# Fitting a minibinder to a Fusobacterium DUF4252 protein

How do you cover a surface that is partly greasy and partly charged? This site on a DUF4252 domain-containing protein from Fusobacterium mixes nonpolar strand residues with lysines and glutamates, alongside a helical patch and a glycine-rich loop. Burying nonpolar groups generally helps, while stripping water from polar ones has a price.

Target sequence: MRLLKFLFIFLLFANVSYSNIEDNVNTNKIIKNKYKITEMTDNYLKAEKINVISKKSIVKNILINNFPYESFLDLKKEYQGIANNDIEIKVDENDSFLVKKYMDLDGGTYTRIYNVFYYKNSILFSITCVVVSLDKNENIDLSQNEELKLLNELKSFYK

Starting binder, 64 residues: MKLLKEKKDKNGRKTHEEWEDDDGDKTVIIRIHDPFDEKIELEFKEIAEDDFKLVSFKITQKFK

Computed backbone of the complex, before any changes:
Amino acid sequence: MRLLKFLFIFLLFANVSYSNIEDNVNTNKIIKNKYKITEMTDNYLKAEKINVISKKSIVKNILINNFPYESFLDLKKEYQGIANNDIEIKVDENDSFLVKKYMDLDGGTYTRIYNVFYYKNSILFSITCVVVSLDKNENIDLSQNEELKLLNELKSFYK
Amino acid sequence: MKLLKEKKDKNGRKTHEEWEDDDGDKTVIIRIHDPFDEKIELEFKEIAEDDFKLVSFKITQKFK
């Protein structure tokens, strides 16, 4: 029993060693979605995108990297432990996690941060989406449909 | 360039700066200190009276 458990752990580490960006990430899809890839190695990809619509700005940052499954579980547990009125868990599934953060600053800066995670094949796919306005009358909340589109976009980058 | 306004959080870290150039056009810098994403910086420039456009951003991630 204990020997089989050790073998399973060893296979997990070996599997992480074989999961690279080129084989598991559809970089053409990222570019087609208008992201600029700013950094890419065998184990790591960073990309970014900015949209300005009227007085609202939407900034998206993609980070994709090798990531242990237990670390993904620990990440979810940490958010679950601090969830409150300003940190709202919107999606909590086996392979997907979405957190909405309210970061309103004194003086009328209204900000929402959406952290979106998708875990597959020892790779963590993540988007940080910042929606910000200097105008308090702008609606900076994403709808549930827009939140789902963020998650579906992120899942589409798996090859 | 003239500093018009500055705000800090409870830990003394800058969260909001407002600057004015010699022509009276404003620049606003927003800094967000997120425990999971270490720093988000946003720069807005005035393109018309009370109309601002995001011209620069930087997101420093903790999980690299």
């Amino acid at each position: 029993m204990r020997l089989l458990k050790f073998l399973f752990i060893f296979l997990l580490f070996a599997n992480v060693s074989y999961s690279n960006i080129e084989d598991n990430v559809n970089t053409n899809k990222i570019i087609k979605n208008k992201y600029k890839i700013t950094e890419m190695t065998d184990n790591y990809l960073k990309a970014e995108k900015i949209n300005v619509i009227s007085k609202k700005s939407i900034v998206k940052n993609i980070l994709i990297n090798n990531f242990p499954y237990e670390s993904f579980l620990d990440l979810k547990k940490e958010y679950q432990g601090i969830a409150n009125n300003d940190i709202e868990i919107k999606v909590d599934e086996n392979d997907s996690f979405l957190v909405k953060k309210y970061m309103d600053l004194d003086g009328g800066t209204y900000t929402r941060i959406y952290n979106v995670f998708y875990y597959k094949n020892s790779i963590l796919f993540s988007i940080t989406c910042v929606v910000v306005s200097l105008d308090k009358n702008e609606n900076i909340d994403l709808s549930q449909n827009e939140e789902l589109k963020l998650l579906n976009e992120l899942k589409s980058f798996y090859k | 360039m003239k500093l018009l306004k500055e705000k800090k959080d409870k830990n003394g870290r800058k969260t909001h700066e407002e600057w004015e150039d010699d022509d009276g056009d404003k620049t606003v810098i927003i800094r967000i200190h997120d425990p999971f994403d270490e720093k988000i910086e946003l720069e807005f420039k005035e393109i018309a009276e009370d109309d601002f456009k995001l011209v620069s951003f930087k997101i420093t991630q903790k999980f690299k």

All structures and binding changes here come from a computational model, and none is measured. Every swap is made in the binder, and each round is compared with the best design so far.

## The strand face and its rim

Problem: Would the Lys7Tyr/Phe57Tyr variant be preferred over the starting design for engaging the target?

Solution: No; neither is predicted to bind better, so the start stays. Binder Tyr57 keeps the old ring's packing on target Glu48, Ile50 and Val59 and adds a hydrogen bond to Glu48. Binder Tyr7 settles against target Asp106 and Gly107, which lysine only grazed. Contacts lost near the binder's tail may offset these gains.

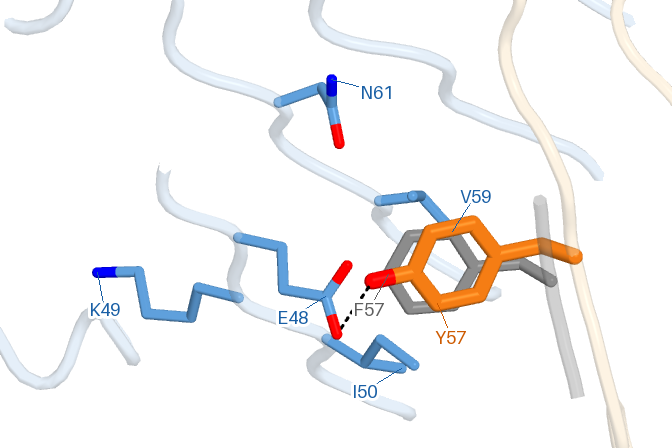
Phe57Tyr near target Glu48, Ile50 and Val59, with the old side chain gray, the new one orange and target residues blue. The close-ups each come from a single predicted structure, whose polar contacts are dashed; only those that persist from model to model count as bonds in the text.

Problem: Is the interaction likely to be reinforced by Phe44Ile/Asp51Glu/Leu54Phe?

Solution: No, it is likely undermined severely, and the swaps are dropped. Binder Phe44 had rested on target Val132 and Leu134, and binder Leu54 on target Ile50 and Ser57, while binder Asp51 barely reached the target. Reshaping both nonpolar contacts may spoil the fit, but the variant has no reliable modelled placement to inspect.

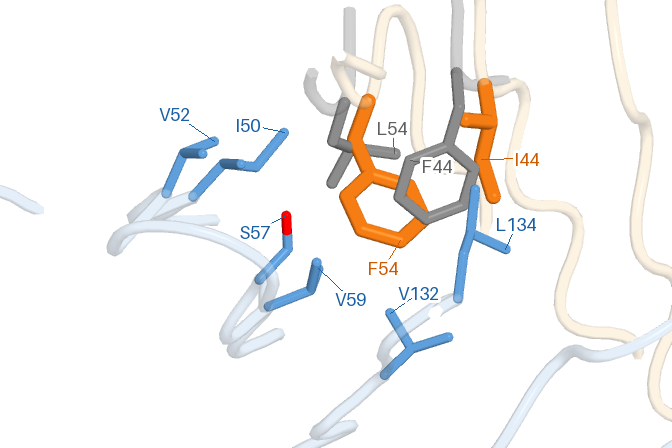
Leu54Phe and Phe44Ile with target Ile50, Ser57, Val132 and Leu134.

Problem: If I introduce Ile30Val/Asp34Glu/Phe63Asn, does binding go down?

Solution: No, predicted binding holds steady, and the start remains. Binder Val30 still sits on target Thr109. Binder Glu34 preserves the salt bridge to target Lys101 and also reaches Ile113, while binder Asn63 gives up the ring's contact with target Leu75. Small gains and losses may cancel.

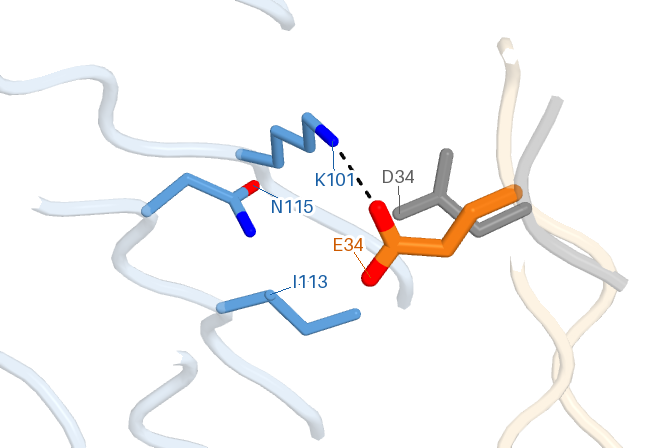
Asp34Glu beside target Lys101, Ile113 and Asn115.

## The glycine loop and the helical patch

Problem: Would His16Arg/Ile30Val/Asp37Lys be preferred for engaging the target?

Solution: Yes, it is predicted to bind better and becomes the best design so far. Binder His16 only brushed target Thr109; the longer arginine hydrogen-bonds to it and to the Gly107 backbone. Binder Lys37 replaces a scarcely engaged aspartate, lying against target Leu75 and pairing with Glu78. Binder Val30 keeps its Thr109 contact, while binder Asp34 loses its salt bridge. The new polar pairings plausibly help, though their shares cannot be separated.

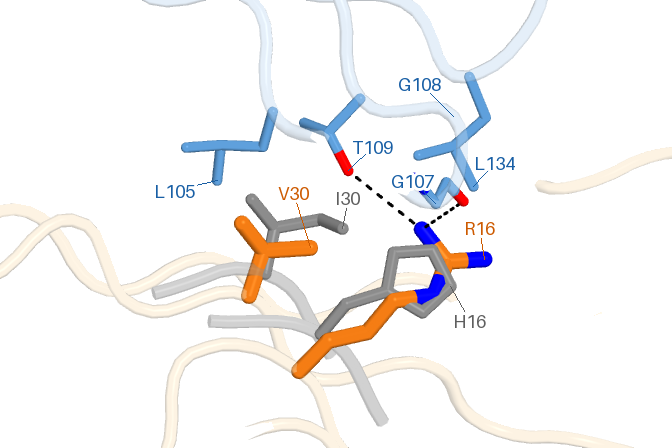
His16Arg and Ile30Val near target Leu105, Gly107, Gly108 and Thr109.

Problem: Is the interaction likely to be reinforced by Asp34Ala?

Solution: Yes, likely reinforced, and the swap is carried forward. Binder Asp34 no longer had a steady partner. Alanine lightly touches target Lys101, Met103 and Ile113, and binder Ile32 regains its packing on Met103, although binder Pro35 shifts toward target Ile82. Removing an unpaired charge beside nonpolar side chains probably lowers the cost of shedding water.

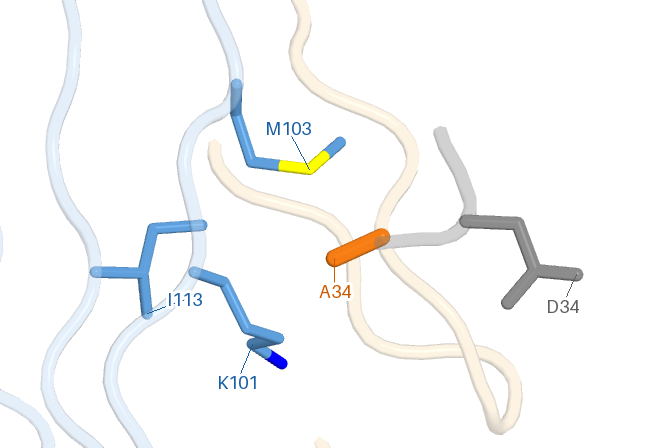
Asp34Ala among target Lys101, Met103 and Ile113.

Problem: If I introduce Pro35Phe/Phe36Leu/Ile59Val, does binding go down?

Solution: Yes, predicted binding drops, so these are discarded. Binder Phe35 adds target Ile87 to proline's Ile82 contact, while binder Leu36 keeps target Glu78 and Tyr79 but loses Ile82. Binder Val59 stays on target Asn61 and gains Thr128. Losing proline's rigidity may unsettle the loop, but no swap is isolated.

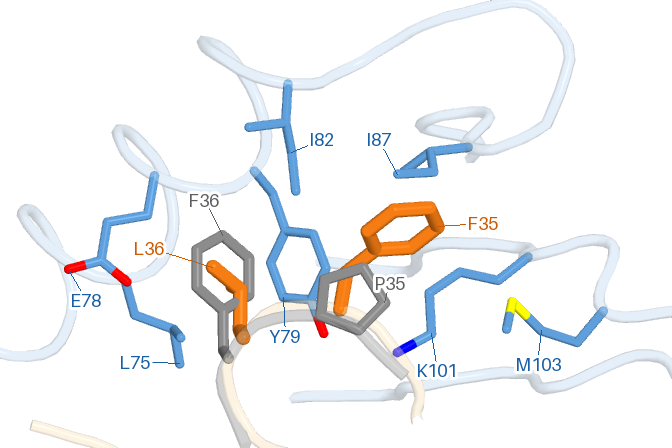
Phe36Leu and Pro35Phe facing target Glu78, Tyr79, Ile82 and Ile87.

Problem: Would His33Asn/Ala34Ile/Ile59Ala be preferred for engaging the target?

Solution: No, the best design so far is predicted to bind far better and stays. Binder position 33 grazes target Met103 either way. Binder Ile34 presses on target Lys101 and Ile113, and binder Glu38 loses its salt bridge to that lysine. Binder Ala59 hardly reaches target Asn61, on which isoleucine rested. Crowding at one spot and a gap at the other could both contribute.

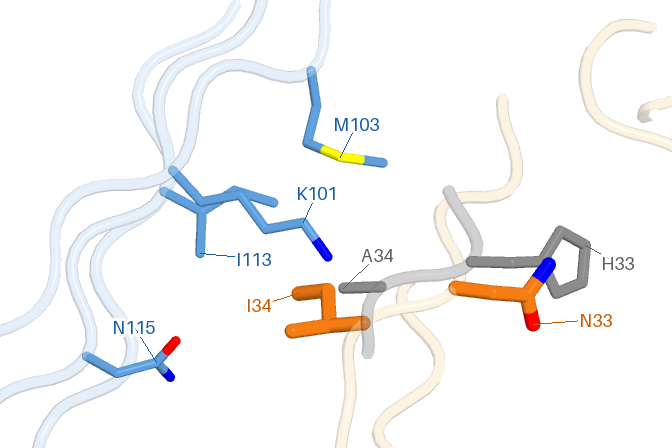
Ala34Ile and His33Asn near target Lys101, Met103 and Ile113.

Problem: Is the interaction likely to be reinforced by Phe36Val/Glu38Leu?

Solution: Yes, likely reinforced, and both swaps join the best design so far. Binder Val36 lets go of target Ile82 but retains Glu78 and Tyr79, adding a backbone hydrogen bond to Tyr79. Binder Leu38 trades glutamate's bonds with target Lys101 and Asn115 for packing on Ile113 and Thr128. Binder Pro35 recovers a backbone hydrogen bond to target Lys101. A closer, greasier fit apparently outweighs the lost polar pairs.

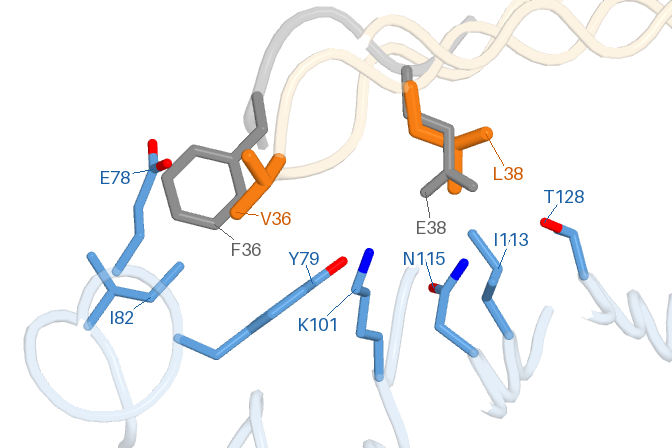
Phe36Val and Glu38Leu with target Glu78, Tyr79, Lys101, Ile113 and Thr128.

Problem: If I introduce Ala34Asp/Val36Met, does binding go down?

Solution: Yes, it drops in the model, and neither swap is kept. Binder Asp34 forms a salt bridge with target Lys101, and binder Met36 reaches target Ile82. Yet the backbone hydrogen bonds to target Tyr79 and Lys101 disappear. The larger side chains may prevent the loop from seating closely.

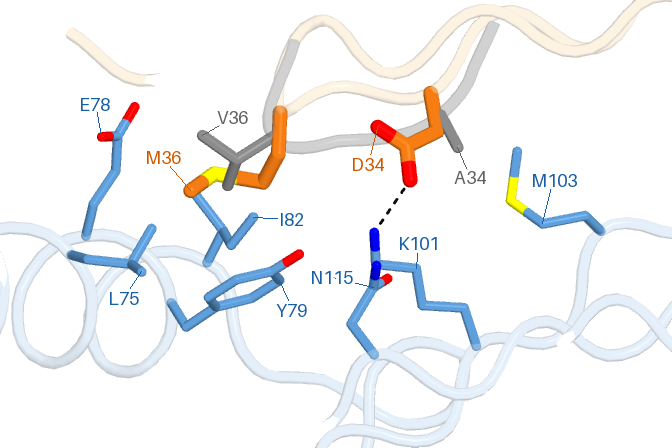
Val36Met and Ala34Asp near target Tyr79, Ile82, Lys101 and Met103.

## The binder's tail, loops and outer contacts

Problem: Would Lys64Arg be preferred for engaging the target?

Solution: No; predicted binding is about equal, so lysine stays. Neither side chain at the binder's tip holds a steady contact, and the charge is unchanged.

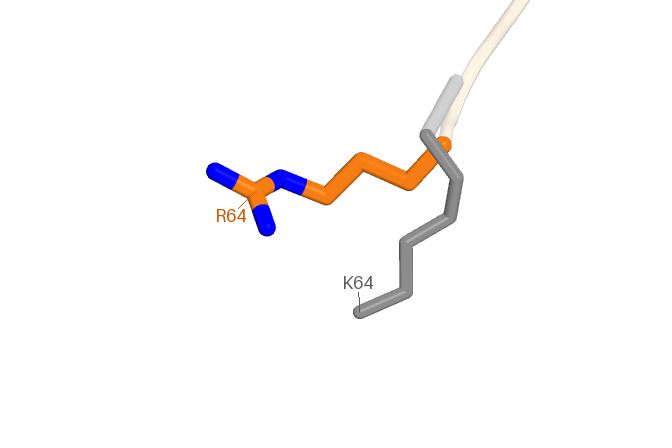
Lys64Arg, with no target residue close enough to draw.

Problem: Is the interaction likely to be reinforced by Val36Phe?

Solution: No, likely undermined, so valine stays. The ring adds target Leu75, but the backbone hydrogen bonds to target Tyr79 and Lys101 vanish, as does binder Ala34's packing on target Met103. This lone swap supports valine in the present setting, probably because its compactness lets the backbone approach.

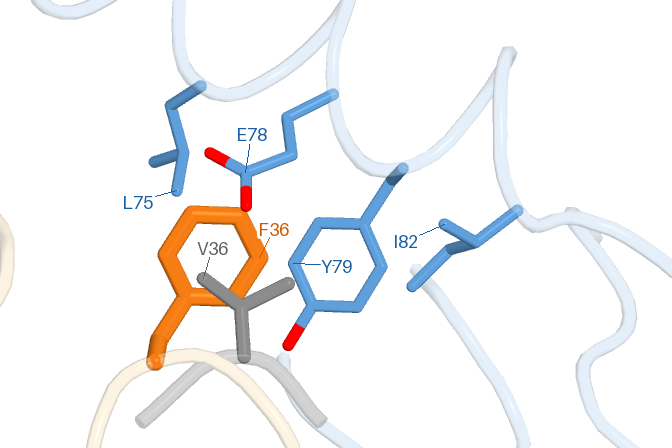
Val36Phe against target Leu75, Glu78, Tyr79 and Ile82.

Problem: If I introduce Asp51Glu, does binding go down?

Solution: No, it holds steady in the model, and aspartate is retained. Binder Asp51 only skims target Lys55, and glutamate finds no lasting partner. This suggests that the earlier Phe44Ile/Asp51Glu/Leu54Phe loss arose from the other swaps.

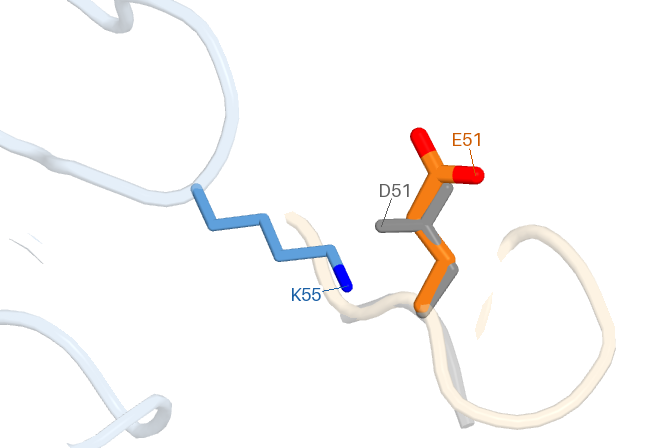
Asp51Glu near target Lys55.

Problem: Would Lys53Arg be preferred for engaging the target?

Solution: No; neither is predicted to bind better, and lysine remains. Binder Lys53 has no steady contact, and arginine merely brushes target Val52, which offers no charge to pair with.

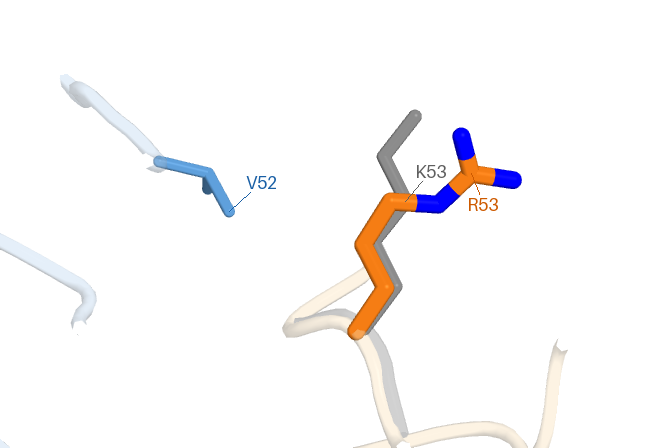
Lys53Arg beside target Val52.

Problem: Is the interaction likely to be reinforced by Val28Leu/Lys64Arg?

Solution: No, likely left as is, so neither is adopted. Binder Leu28 covers target Leu134 as valine did, and binder Arg64 only grazes target Ser71. Either nonpolar side chain seems adequate at position 28.

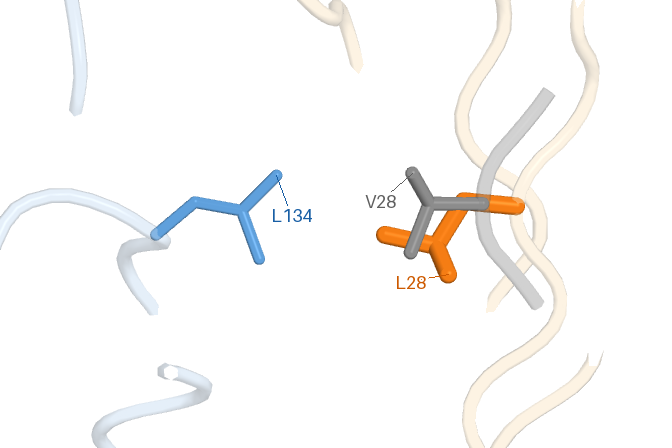
Val28Leu next to target Leu134.

Problem: If I introduce Arg16Lys/Asp50Asn, does binding go down?

Solution: No, predicted binding holds steady, and the design stays unchanged. Binder Lys16 keeps hydrogen bonds to target Gly107 and Thr109 but loses arginine's bond to Gly108. Binder position 50 scarcely meets target Lys55 either way. A long, positive hydrogen-bond donor appears sufficient for this target loop.

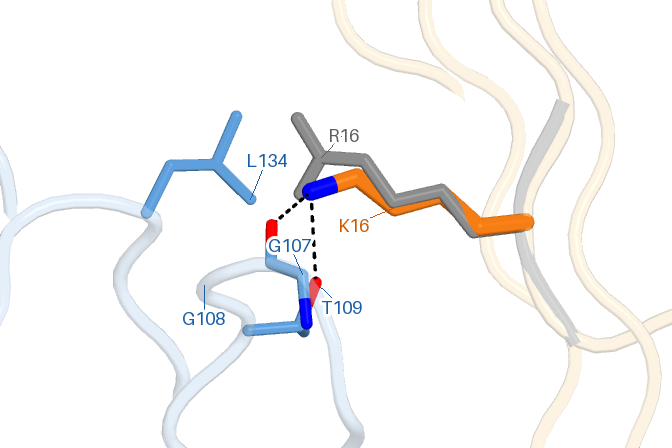
Arg16Lys at target Gly107, Gly108 and Thr109.

Problem: Would Phe63Trp be preferred for engaging the target?

Solution: No; the two are predicted to bind about equally, and phenylalanine stays. Binder Phe63 now nestles among target Leu63, Phe67, Leu75, Phe117 and Leu124. Tryptophan exchanges the Leu63 and Leu124 contacts for Asn115, apparently an even trade.

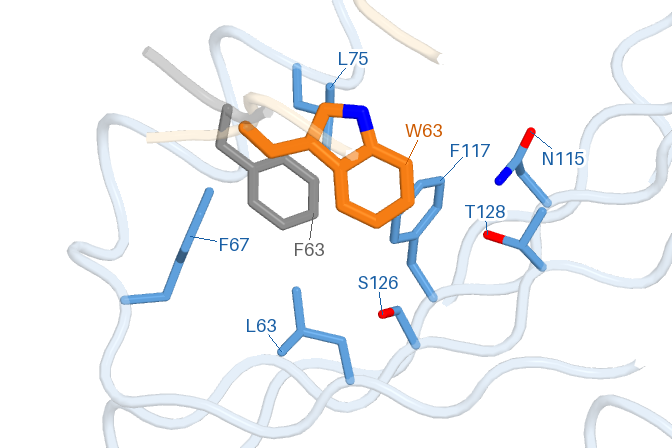
Phe63Trp among target Leu63, Phe67, Leu75, Asn115 and Phe117.

## Where strand meets strand

Problem: Is the interaction likely to be reinforced by Arg16Met/Val30Thr/Phe44Ala?

Solution: No, it is likely undermined badly, and all are discarded. Binder Met16 cannot supply arginine's hydrogen bonds, and binder Thr30 only skims target Thr109. Binder Ala44 abandons target Val132 and Leu134, and binder Val28 and Phe52 also leave Leu134. Both polar and nonpolar contacts go, so the blame cannot be divided.

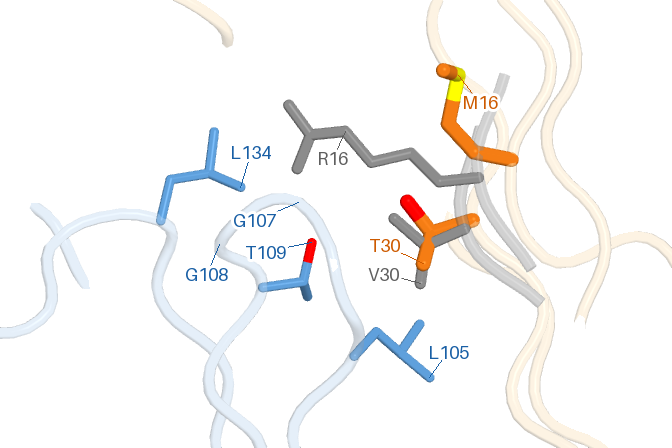
Arg16Met and Val30Thr near target Leu105, Gly107, Gly108 and Thr109.

Problem: If I introduce Ile32Ala/Ile59Phe, does binding go down?

Solution: Yes, predicted binding drops sharply, and both isoleucines stay. Binder Ala32 loses target Met103 and Thr111, touching Leu105 instead. Binder Phe59 keeps target Asn61 and Thr128 and adds Val59 and Val130. The alanine may leave a cavity, or the ring may wedge the sheets apart.

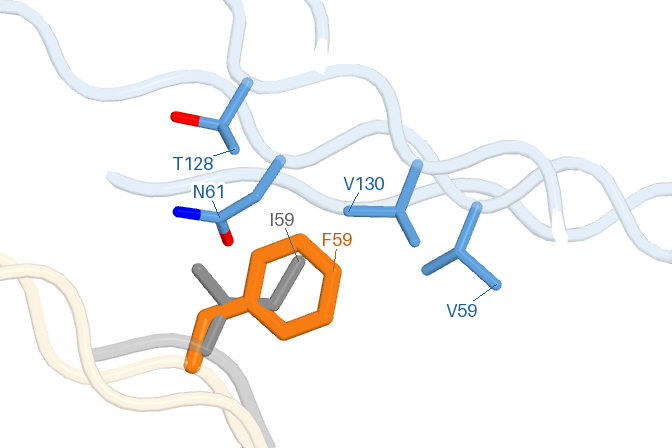
Ile59Phe over target Val59, Asn61, Thr128 and Val130.

Problem: Would Phe44Trp be preferred for engaging the target?

Solution: No; neither is predicted to bind better, so phenylalanine remains. Both rings cover target Val132 and Leu134. Since isoleucine and alanine here appeared only in much weaker predicted combinations, a broad aromatic face may be what matters.

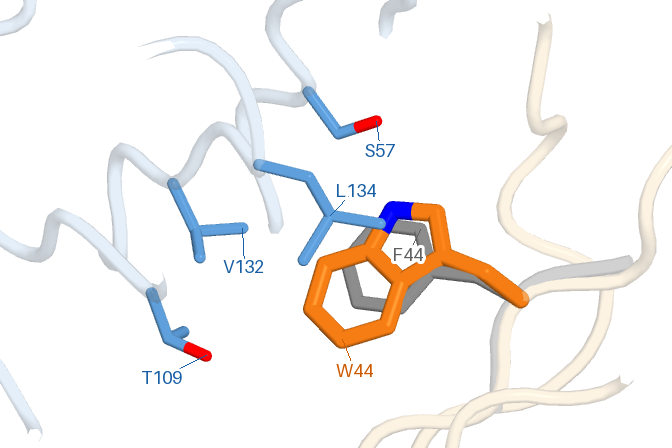
Phe44Trp against target Val132 and Leu134.

## The whole interface

The best design overall carries His16Arg/Ile30Val/Asp34Ala/Phe36Val/Asp37Lys/Glu38Leu. It is predicted to bind far better than the start, with a confidently modelled interface.

Final sequence: MKLLKEKKDKNGRKTREEWEDDDGDKTVIVRIHAPVKLKIELEFKEIAEDDFKLVSFKITQKFK

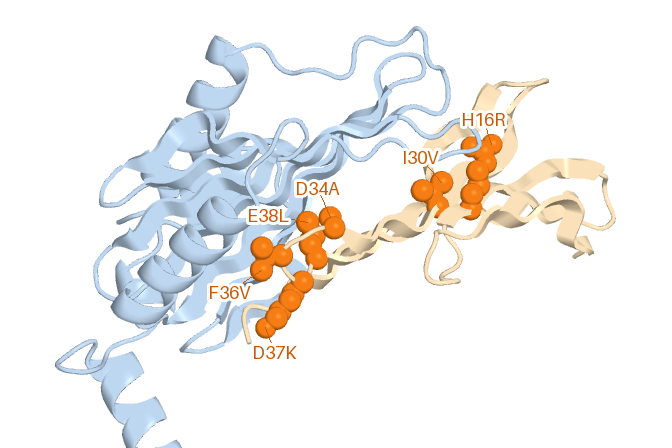
The final complex, with the target pale blue, the binder pale orange and side chains that differ from the start as orange spheres.

What does this target want? The predictions favor nonpolar cover across its strands: binder Ile32 on target Met103 and Thr111, binder Leu38 and Ile40 around target Ile113, and an aromatic at binder position 44 on target Val132 and Leu134. Binder Leu54, Phe57 and Ile59 extend that cover from target Ile50 to Thr128, and binder Phe63 occupies a nonpolar pocket, though it tolerates substitution.

They also favor arginine or lysine at binder position 16 for the target's glycine loop, and compact Ala34 and Val36 around binder Pro35, allowing backbone bonds to target Tyr79 and Lys101. Binder Lys37 arrived with a predicted gain but holds no steady contact in the final model.

The predictions argue against an unpaired acid at binder position 34 and a bulky ring at 36. Shrinking 32 or 44 and resizing 59 look risky too, although these were tried only in combinations. Conservative swaps at binder positions 50, 51, 53 and 64 offer little predicted benefit.